# A Minibinder on a DUF2218 Domain: Greasy Strands Among Arginines

The target was a DUF2218 domain-containing protein from *Pseudomonas*, and the binder was a 72-residue minibinder. The chosen site posed a mixed chemical problem. Its strands offered leucine, valine and isoleucine side chains, which favor greasy partners, but arginines and glutamines were scattered among them. A binder here had to bury hydrophobic surface while giving the positive charges and polar groups suitable company.

Target sequence: MLYVSQAQISNPQAAAYLARLCQHWGRAARVLYDGRQGVVLDERSRRILRLQGECLQITLQCYDLAALDALECSVGSQLGGLLLDPKQALDWQRCARQQVA

Starting binder sequence: DEEEEREREEMLEIIRFIIRHLRRRGLSASRLRRAERLLRLARESRDDEEAFWRRFDKFLRFVSRLLKGDSQ

Folding the sequences together gives this model.
């Protein structure tokens, strides 16, 4: 089962945030990045980022809900640390699908 | 709804982005054909959210194995 959570942030610095996040994560994970998109692949999670103008779209994928909760918190904390606003308004919306019963 | 369908279309663009990256890395023709086959399966499922995300997941697992240095 794959759980999906999505958020977005609209900010004039969105491109810089994308670059900084991908650089930061690239130290410990495989990152694909081209200035407008970033894909971070772990064994148990994925971070998919897309830049559309000043909007940074963030999609998180995990195999269980506890891991997804932790990843949402981790990404929020990383953004807060990079953005001067530790409570940058990330409104996570979950698109998770359970297996059909 | 239309927003969820739009997001699935955007994730198809992510798959295309990844395939372009793999091609520039010189992936074998057979591995590229497999990646493109997985893209096609995901695209064919875009109106079926459960199947789409399952096939998207399968694609990303395949890519993760390739980037881990699987040269065989």
């Amino acid at each position: 089962m794959l759980y999906v959570s999505q958020a977005q942030i609209s900010n004039p610095q969105a491109a810089a945030y994308l670059a900084r996040l991908c650089q930061h994560w690239g130290r410990a994970a495989r990152v694909l990045y081209d200035g407008r998109q970033g894909v971070v692949l772990d064994e148990r999670s994925r971070r998919i980022l897309r830049l559309q103008g000043e909007c940074l779209q963030i999609t998180l994928q995990c195999y269980d809900l506890a891991a997804l909760d932790a990843l949402e918190c981790s990404v929020g904390s990383q953004l807060g640390g990079l953005l001067l606003d530790p409570k940058q308004a990330l409104d996570w919306q979950r698109c998770a699908r359970q297996q059909v019963a | 709804d239309e927003e969820e369908e739009r997001e699935r279309e955007e994730m198809l663009e992510i798959i295309r982005f990844i395939i372009r990256h793999l091609r520039r890395r010189g992936l074998s023709a057979s591995r590229l054909r497999r990646a493109e086959r997985l893209l096609r399966l995901a695209r064919e499922s875009r109106d079926d959210e459960e199947a789409f995300w399952r096939r998207f997941d399968k694609f990303l697992r395949f890519v993760s194995r390739l980037l881990k240095g699987d040269s065989q």

Two binder helices met the target. On helix 1, Phe17 lay against target residues Leu32, Tyr33, Asp34, Gln37 and Val39, while Ile14 covered Val39, Ile48 and Arg50. Glu10 paired with Arg50 of the target. On helix 3, Asp57 formed a salt bridge with target Arg46, and Leu60 rested on the same arginine.

All the structures and outcomes described here were computed, not measured, and only experiments could confirm them.

Each design below carried one change to the working design, the best version reached so far.

## 1. Design with E49Q

Glu49 sat on helix 3 of the binder, at the fringe of the interface, with only slight contact to target Arg97. The change kept a similar size but removed the negative charge.

Predicted affinity stayed about the same, and the working design kept Glu49. Gln49 made no lasting contact with the target. Nearby, binder Glu50 now touched Val100 and Leu67 touched Arg30. The original contact was probably too slight for its charge to matter much.

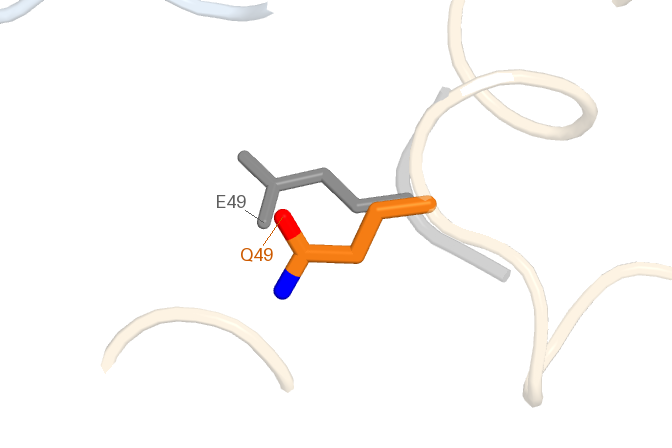
E49Q in close-up, with the old side chain in gray and the new one in orange; no target residue (blue elsewhere) is close enough to be drawn. Throughout, dashed lines are the polar contacts of just the one model drawn; only those that persist from model to model count as bonds in the text.

## 2. Design with L67W

Leu67, near the end of helix 3, made light contact with target residues Arg30 and Leu41. The change put a much larger aromatic side chain there.

The modelled interaction was essentially unchanged, so Leu67 stayed. Trp67 lay against Arg30 and Leu32, but its contact with Leu41 was no longer seen. The added bulk may simply have exchanged one set of edge contacts for another.

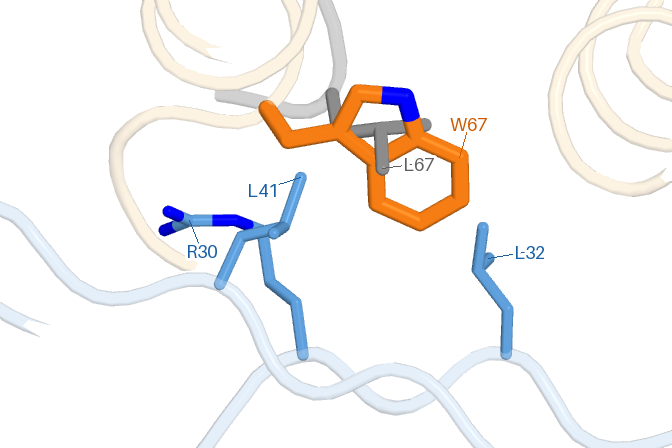
L67W in close-up, with target residues Arg30, Leu32 and Leu41.

## 3. Design with F17Y

Phe17 occupied the middle of helix 1's contact surface, against Leu32, Tyr33, Asp34, Gln37 and Val39 of the target. Tyrosine keeps the aromatic ring and adds a hydroxyl group.

Predicted affinity fell sharply, and the change was dropped. The model gave no reliable placement for the complex, so new contacts could not be read from it. One possible reason is the cost of placing a polar hydroxyl in a largely greasy setting, though the uncertain pose leaves this open.

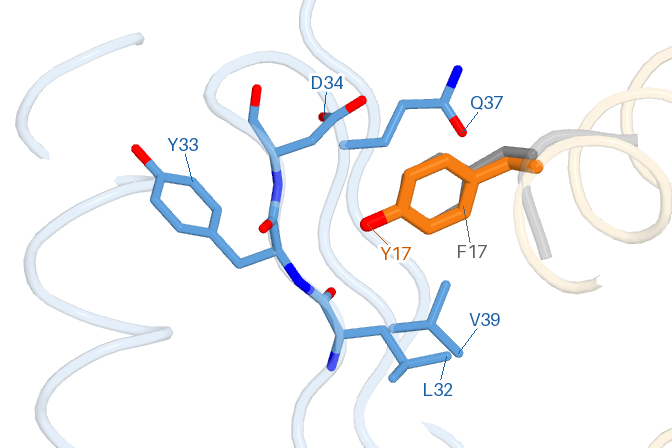
F17Y in close-up, with target residues Leu32, Tyr33, Asp34, Gln37 and Val39.

## 4. Design with E13Q

Glu13 on helix 1 brushed against target Gln37. The change replaced its charged group with a neutral amide.

There was no real shift in predicted affinity, and Glu13 was retained. Gln13 had the same faint contact with Gln37. With so little contact before or after, the swap probably had little to act on.

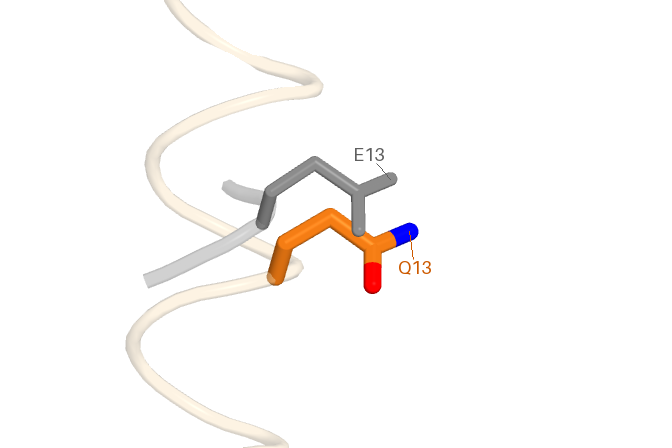
E13Q in close-up, with no target residue close enough to be drawn.

## 5. Design with L60F

Leu60 on helix 3 lay against the target's Arg46. The change exchanged its branched side chain for a larger, flat aromatic ring.

The modelled interaction became much stronger, and L60F entered the working design. Phe60 still covered Arg46 and now reached Leu41 as well. Elsewhere, Glu4 formed a salt bridge with Arg97, Trp53 packed against Leu2, and Leu67 met Arg30. The larger ring likely helped by covering more hydrophobic surface, but the contacts do not show how much of the gain came from these wider shifts.

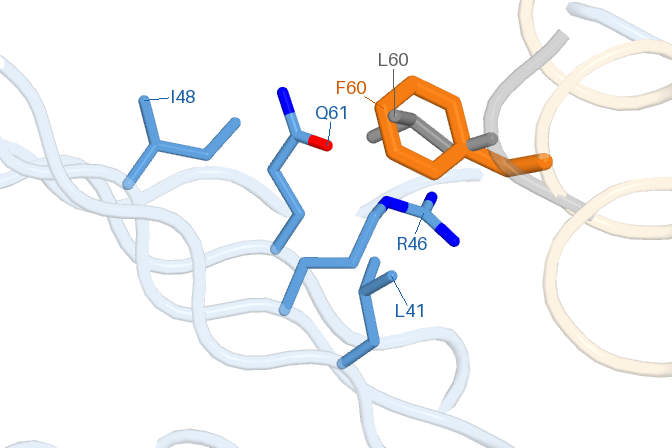
L60F in close-up, with target residues Leu41, Arg46, Ile48 and Gln61.

## 6. Design with I14V

With Phe60 in place, attention moved to Ile14 on helix 1, which touched Val39, Ile48 and Arg50 of the target. Valine is also greasy, but shorter.

The prediction barely moved, and the working design kept Ile14. Val14 held on to Ile48 but lost its packing on Val39 and Arg50. Ile48 may have supplied enough greasy contact for the shorter side chain to be tolerated.

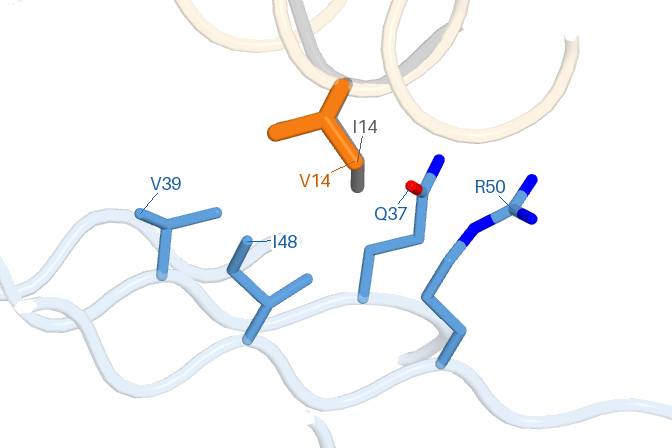
I14V in close-up, with target residues Gln37, Val39, Ile48 and Arg50.

## 7. Design with E4D

Glu4, near the start of helix 1, formed a salt bridge with target Arg97. Aspartate carries the same charge on a shorter side chain.

Predicted affinity held level, and Glu4 remained. Asp4 preserved the salt bridge to Arg97, which likely explains why the shortening cost so little.

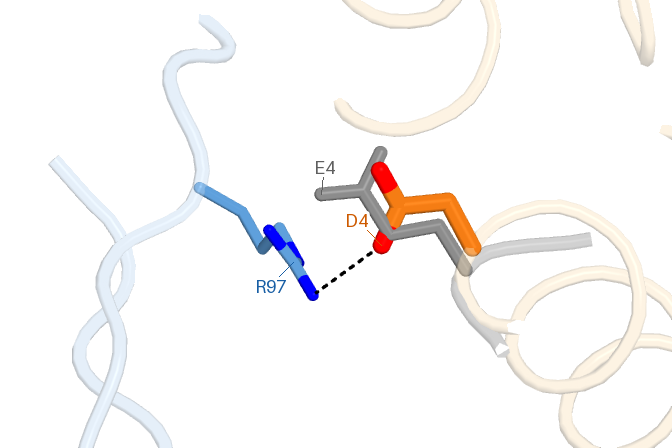
E4D in close-up, with target residue Arg97.

## 8. Design with R20S

Arg20 on helix 1 lightly touched Asp34 and Gln37 of the target. The change left a small, neutral side chain in its place.

The modelled interaction was about as strong as before, so Arg20 stayed. Ser20 had no persistent target contact, while the backbone of Leu67 gained a hydrogen bond to Arg30. The arginine's original contacts were probably too light for their loss to weigh heavily.

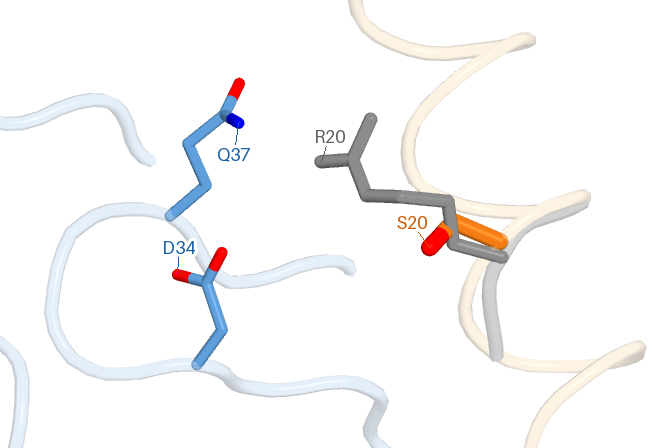
R20S in close-up, with target residues Asp34 and Gln37.

## 9. Design with M11F

Met11 on helix 1 lay against target Ile48. Phenylalanine is also hydrophobic, but it replaces a flexible chain with a rigid ring.

Predicted affinity dropped a long way, and Met11 was kept. Phe11 still met Ile48 and added Thr59. Yet Glu4 lost its salt bridge with Arg97, and Ile14 lost its packing on Val39. The rigid ring may have fitted poorly and disturbed its surroundings, since its own contacts do not explain the fall.

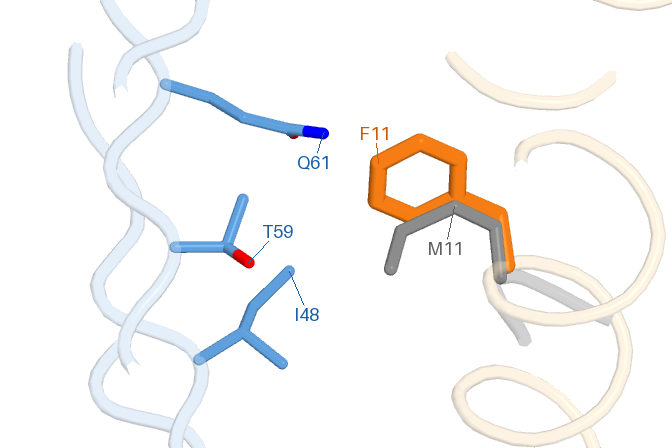
M11F in close-up, with target residues Ile48, Thr59 and Gln61.

## 10. Design with V63L

Val63 on helix 3 had marginal contact with target Leu41. Leucine offered a slightly longer greasy side chain.

The outcome was nearly level, and Val63 remained in the working design. Leu63 did pack more fully against Leu41. That small extra hydrophobic contact was apparently not enough to shift the prediction.

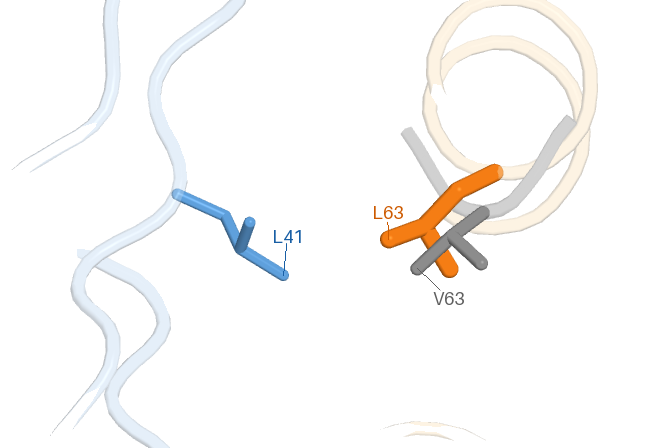
V63L in close-up, with target residue Leu41.

## 11. Design with W53A

Trp53 on helix 3 spread across Leu2 and Arg97 of the target. Alanine removed nearly all of that side chain.

The modelled interaction weakened greatly, and the change was rejected. Ala53 kept no stable contact with the target. Glu4 packed against Arg97, but Ile14 lost Val39 and Phe56 lost Gln61. The likely main cost was the loss of a large aromatic surface.

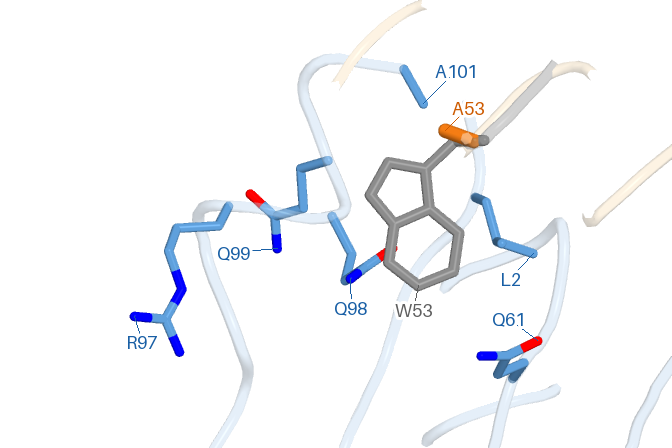
W53A in close-up, with target residues Leu2, Gln61, Arg97, Gln98, Gln99 and Ala101.

## 12. Design with F17Y, now alongside Phe60

The tyrosine change was repeated in the newer working design. Phe17 still touched Leu32, Tyr33, Asp34, Gln37 and Val39 of the target.

Predicted affinity fell again, this time by a plain rather than a large margin, and Phe17 stayed. Here the pose could be read: Tyr17's side chain made hydrogen bonds to the backbone of Tyr33, Asp34 and Gln37, and it packed on Asp34, Gln37 and Val39. Its packing on Leu32 was gone, as was Ile14's on Val39. The new polar contacts probably did not repay the cost of placing a hydroxyl there.

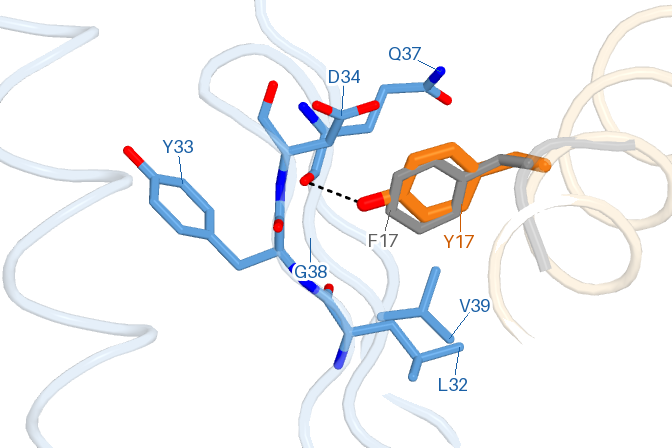
F17Y in the later working design, with target residues Leu32, Tyr33, Asp34, Gln37, Gly38 and Val39.

## 13. Design with F17I

At the same position, isoleucine tested a side chain that was greasy but not aromatic. The Phe17 it replaced had the same five target neighbors as before.

The modelled interaction became far weaker, and the working design was left alone. Ile17 packed only on Gln37. Ile18 picked up Val39 and His21 picked up Tyr33 and Asp34, while Ile14 lost Val39. Hydrophobic character alone was apparently not enough; the broad ring seems to have mattered too.

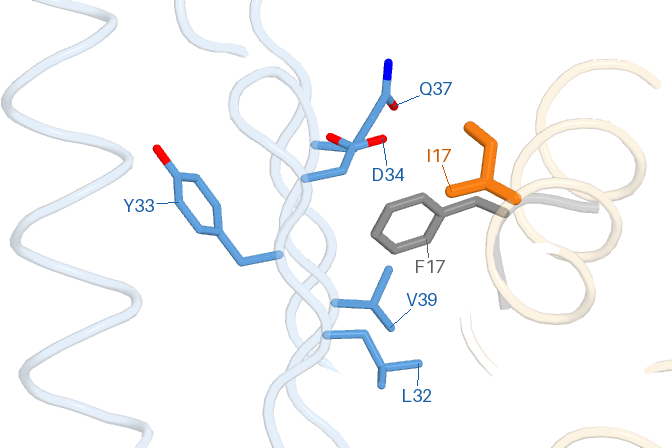
F17I in close-up, with target residues Leu32, Tyr33, Asp34, Gln37 and Val39.

## 14. Design with W53V

Trp53 again covered target residues Leu2 and Arg97. Valine would keep some greasy surface, unlike alanine, but no aromatic ring.

A large fall in predicted affinity followed, and Trp53 was retained. Val53 still met Leu2 but not Arg97. Glu7 now packed on Arg97, while the salt bridges from Glu4 to Arg97 and Glu10 to Arg50 disappeared, along with Met11's contact with Ile48. A small hydrophobic side chain probably could not replace the tryptophan's reach.

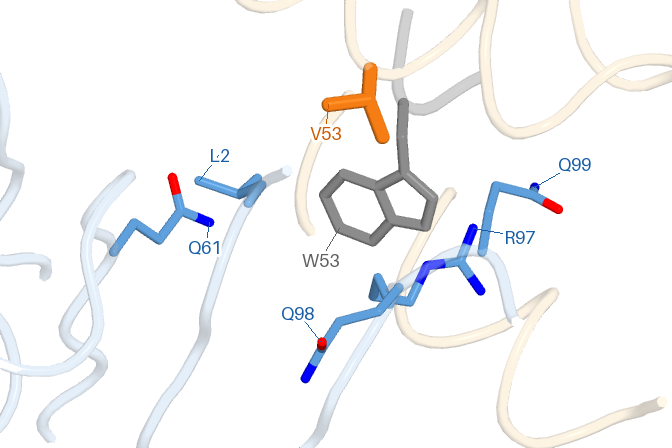
W53V in close-up, with target residues Leu2, Gln61, Arg97, Gln98 and Gln99.

## 15. Design with E50Y

Glu50 on helix 3 packed against target Gln98, near the end of the target chain. The change replaced a charged side chain with a large aromatic one bearing a hydroxyl.

Predicted affinity rose clearly, and E50Y joined L60F in the working design. Tyr50 kept Gln98 and added Val100 and Ala101. Glu4 also packed on Arg97, and Arg54's side chain formed a hydrogen bond to the backbone of Gln99. The wider aromatic surface likely suited the small greasy residues of this tail.

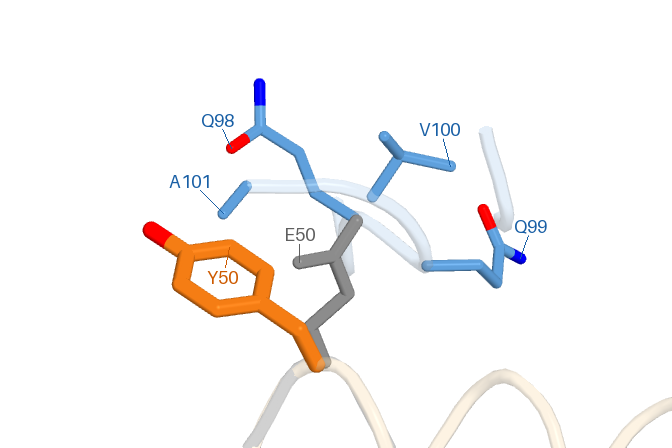
E50Y in close-up, with target residues Gln98, Gln99, Val100 and Ala101.

## 16. Design with W53V, now alongside Tyr50

The valine change was tried again with Tyr50 present. Trp53 still packed on the target's Leu2 and Arg97.

The modelled interaction was again much weaker, so Trp53 stayed. Val53 only grazed Leu2 and Arg97. Glu4 lost both its packing and its salt bridge with Arg97, and Glu10 lost its packing on Arg50. Tyr50 evidently did not make up for the missing aromatic bulk.

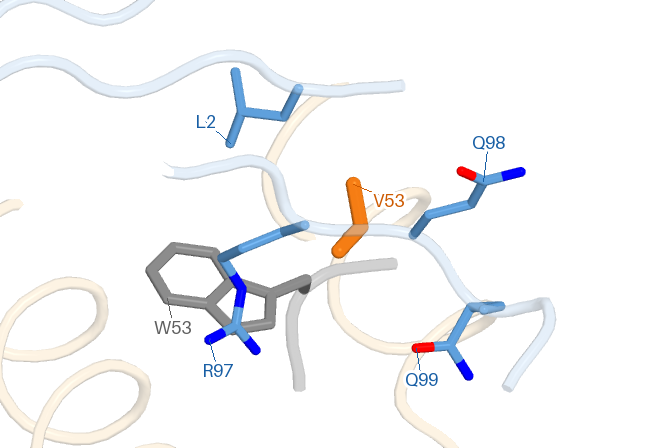
W53V in the later working design, with target residues Leu2, Arg97, Gln98 and Gln99.

## 17. Design with R54I

Arg54 on helix 3 packed on target Gln99, and its side chain formed a hydrogen bond to that residue's backbone. Isoleucine could offer greasy contact but no side-chain hydrogen bond.

Predicted affinity declined plainly, and Arg54 was kept. Ile54 made only glancing contact with Gln99, Val100 and Ala101. The backbone of Trp53 gained a hydrogen bond to Gln99, but Tyr50 lost its packing on Ala101. Losing the arginine's polar contact was a likely part of the cost.

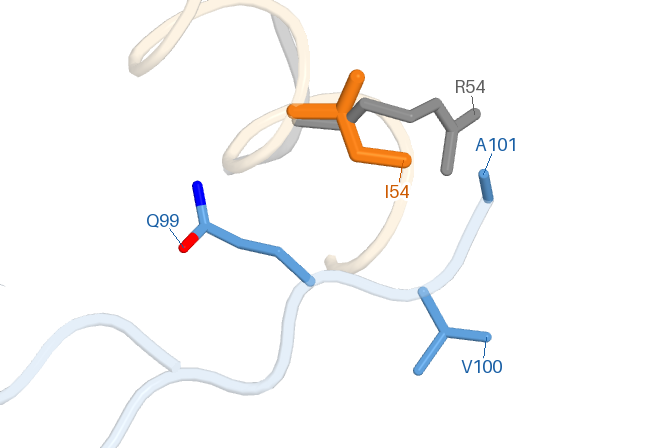
R54I in close-up, with target residues Gln99, Val100 and Ala101.

## The overall best design

The best design carried two changes from the start, L60F and E50Y, and its predicted affinity was far higher than the starting binder's. The model was confident of its interface.

Final binder sequence: DEEEEREREEMLEIIRFIIRHLRRRGLSASRLRRAERLLRLARESRDDEYAFWRRFDKFFRFVSRLLKGDSQ

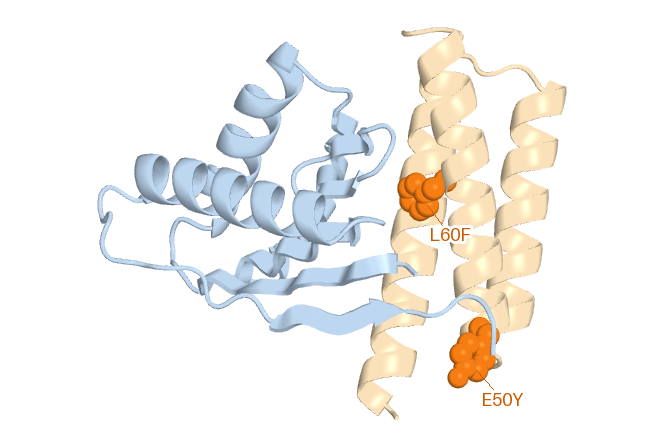
The whole final complex, with the target in pale blue, the binder in pale orange and the side chains that differ from the start as orange spheres.

## What this target wants from a binder

The predictions favored broad aromatic side chains at four binder positions. Phe17 served the patch from Leu32 to Val39; tyrosine lost ground there twice and isoleucine once, so both the ring and its lack of a hydroxyl seemed to matter. Trp53 covered Leu2 and Arg97, and neither alanine nor valine replaced it. Phe60 suited Leu41 and Arg46 better than leucine did, and Tyr50 suited the tail at Gln98, Val100 and Ala101 better than glutamate did. The last two lessons each rest on a single comparison.

Greasy contact was not sufficient everywhere. Near Gln99 the predictions favored Arg54, which could form a hydrogen bond, over isoleucine. At position 11, flexible methionine was favored over phenylalanine against Ile48, a warning against adding rings indiscriminately.

Acidic residues suited the target's arginines: Glu4 paired with Arg97, and aspartate was tolerated in its place. Position 14 accepted either isoleucine or valine. The changes tried at positions 13, 20, 49, 63 and 67 made little difference, so those sites look more forgiving, though only one alternative was tested at each. For a new binder, the predictions favor securing the aromatic anchors first, keeping acids near the arginines, and avoiding small replacements at Trp53 or a polar group at Phe17.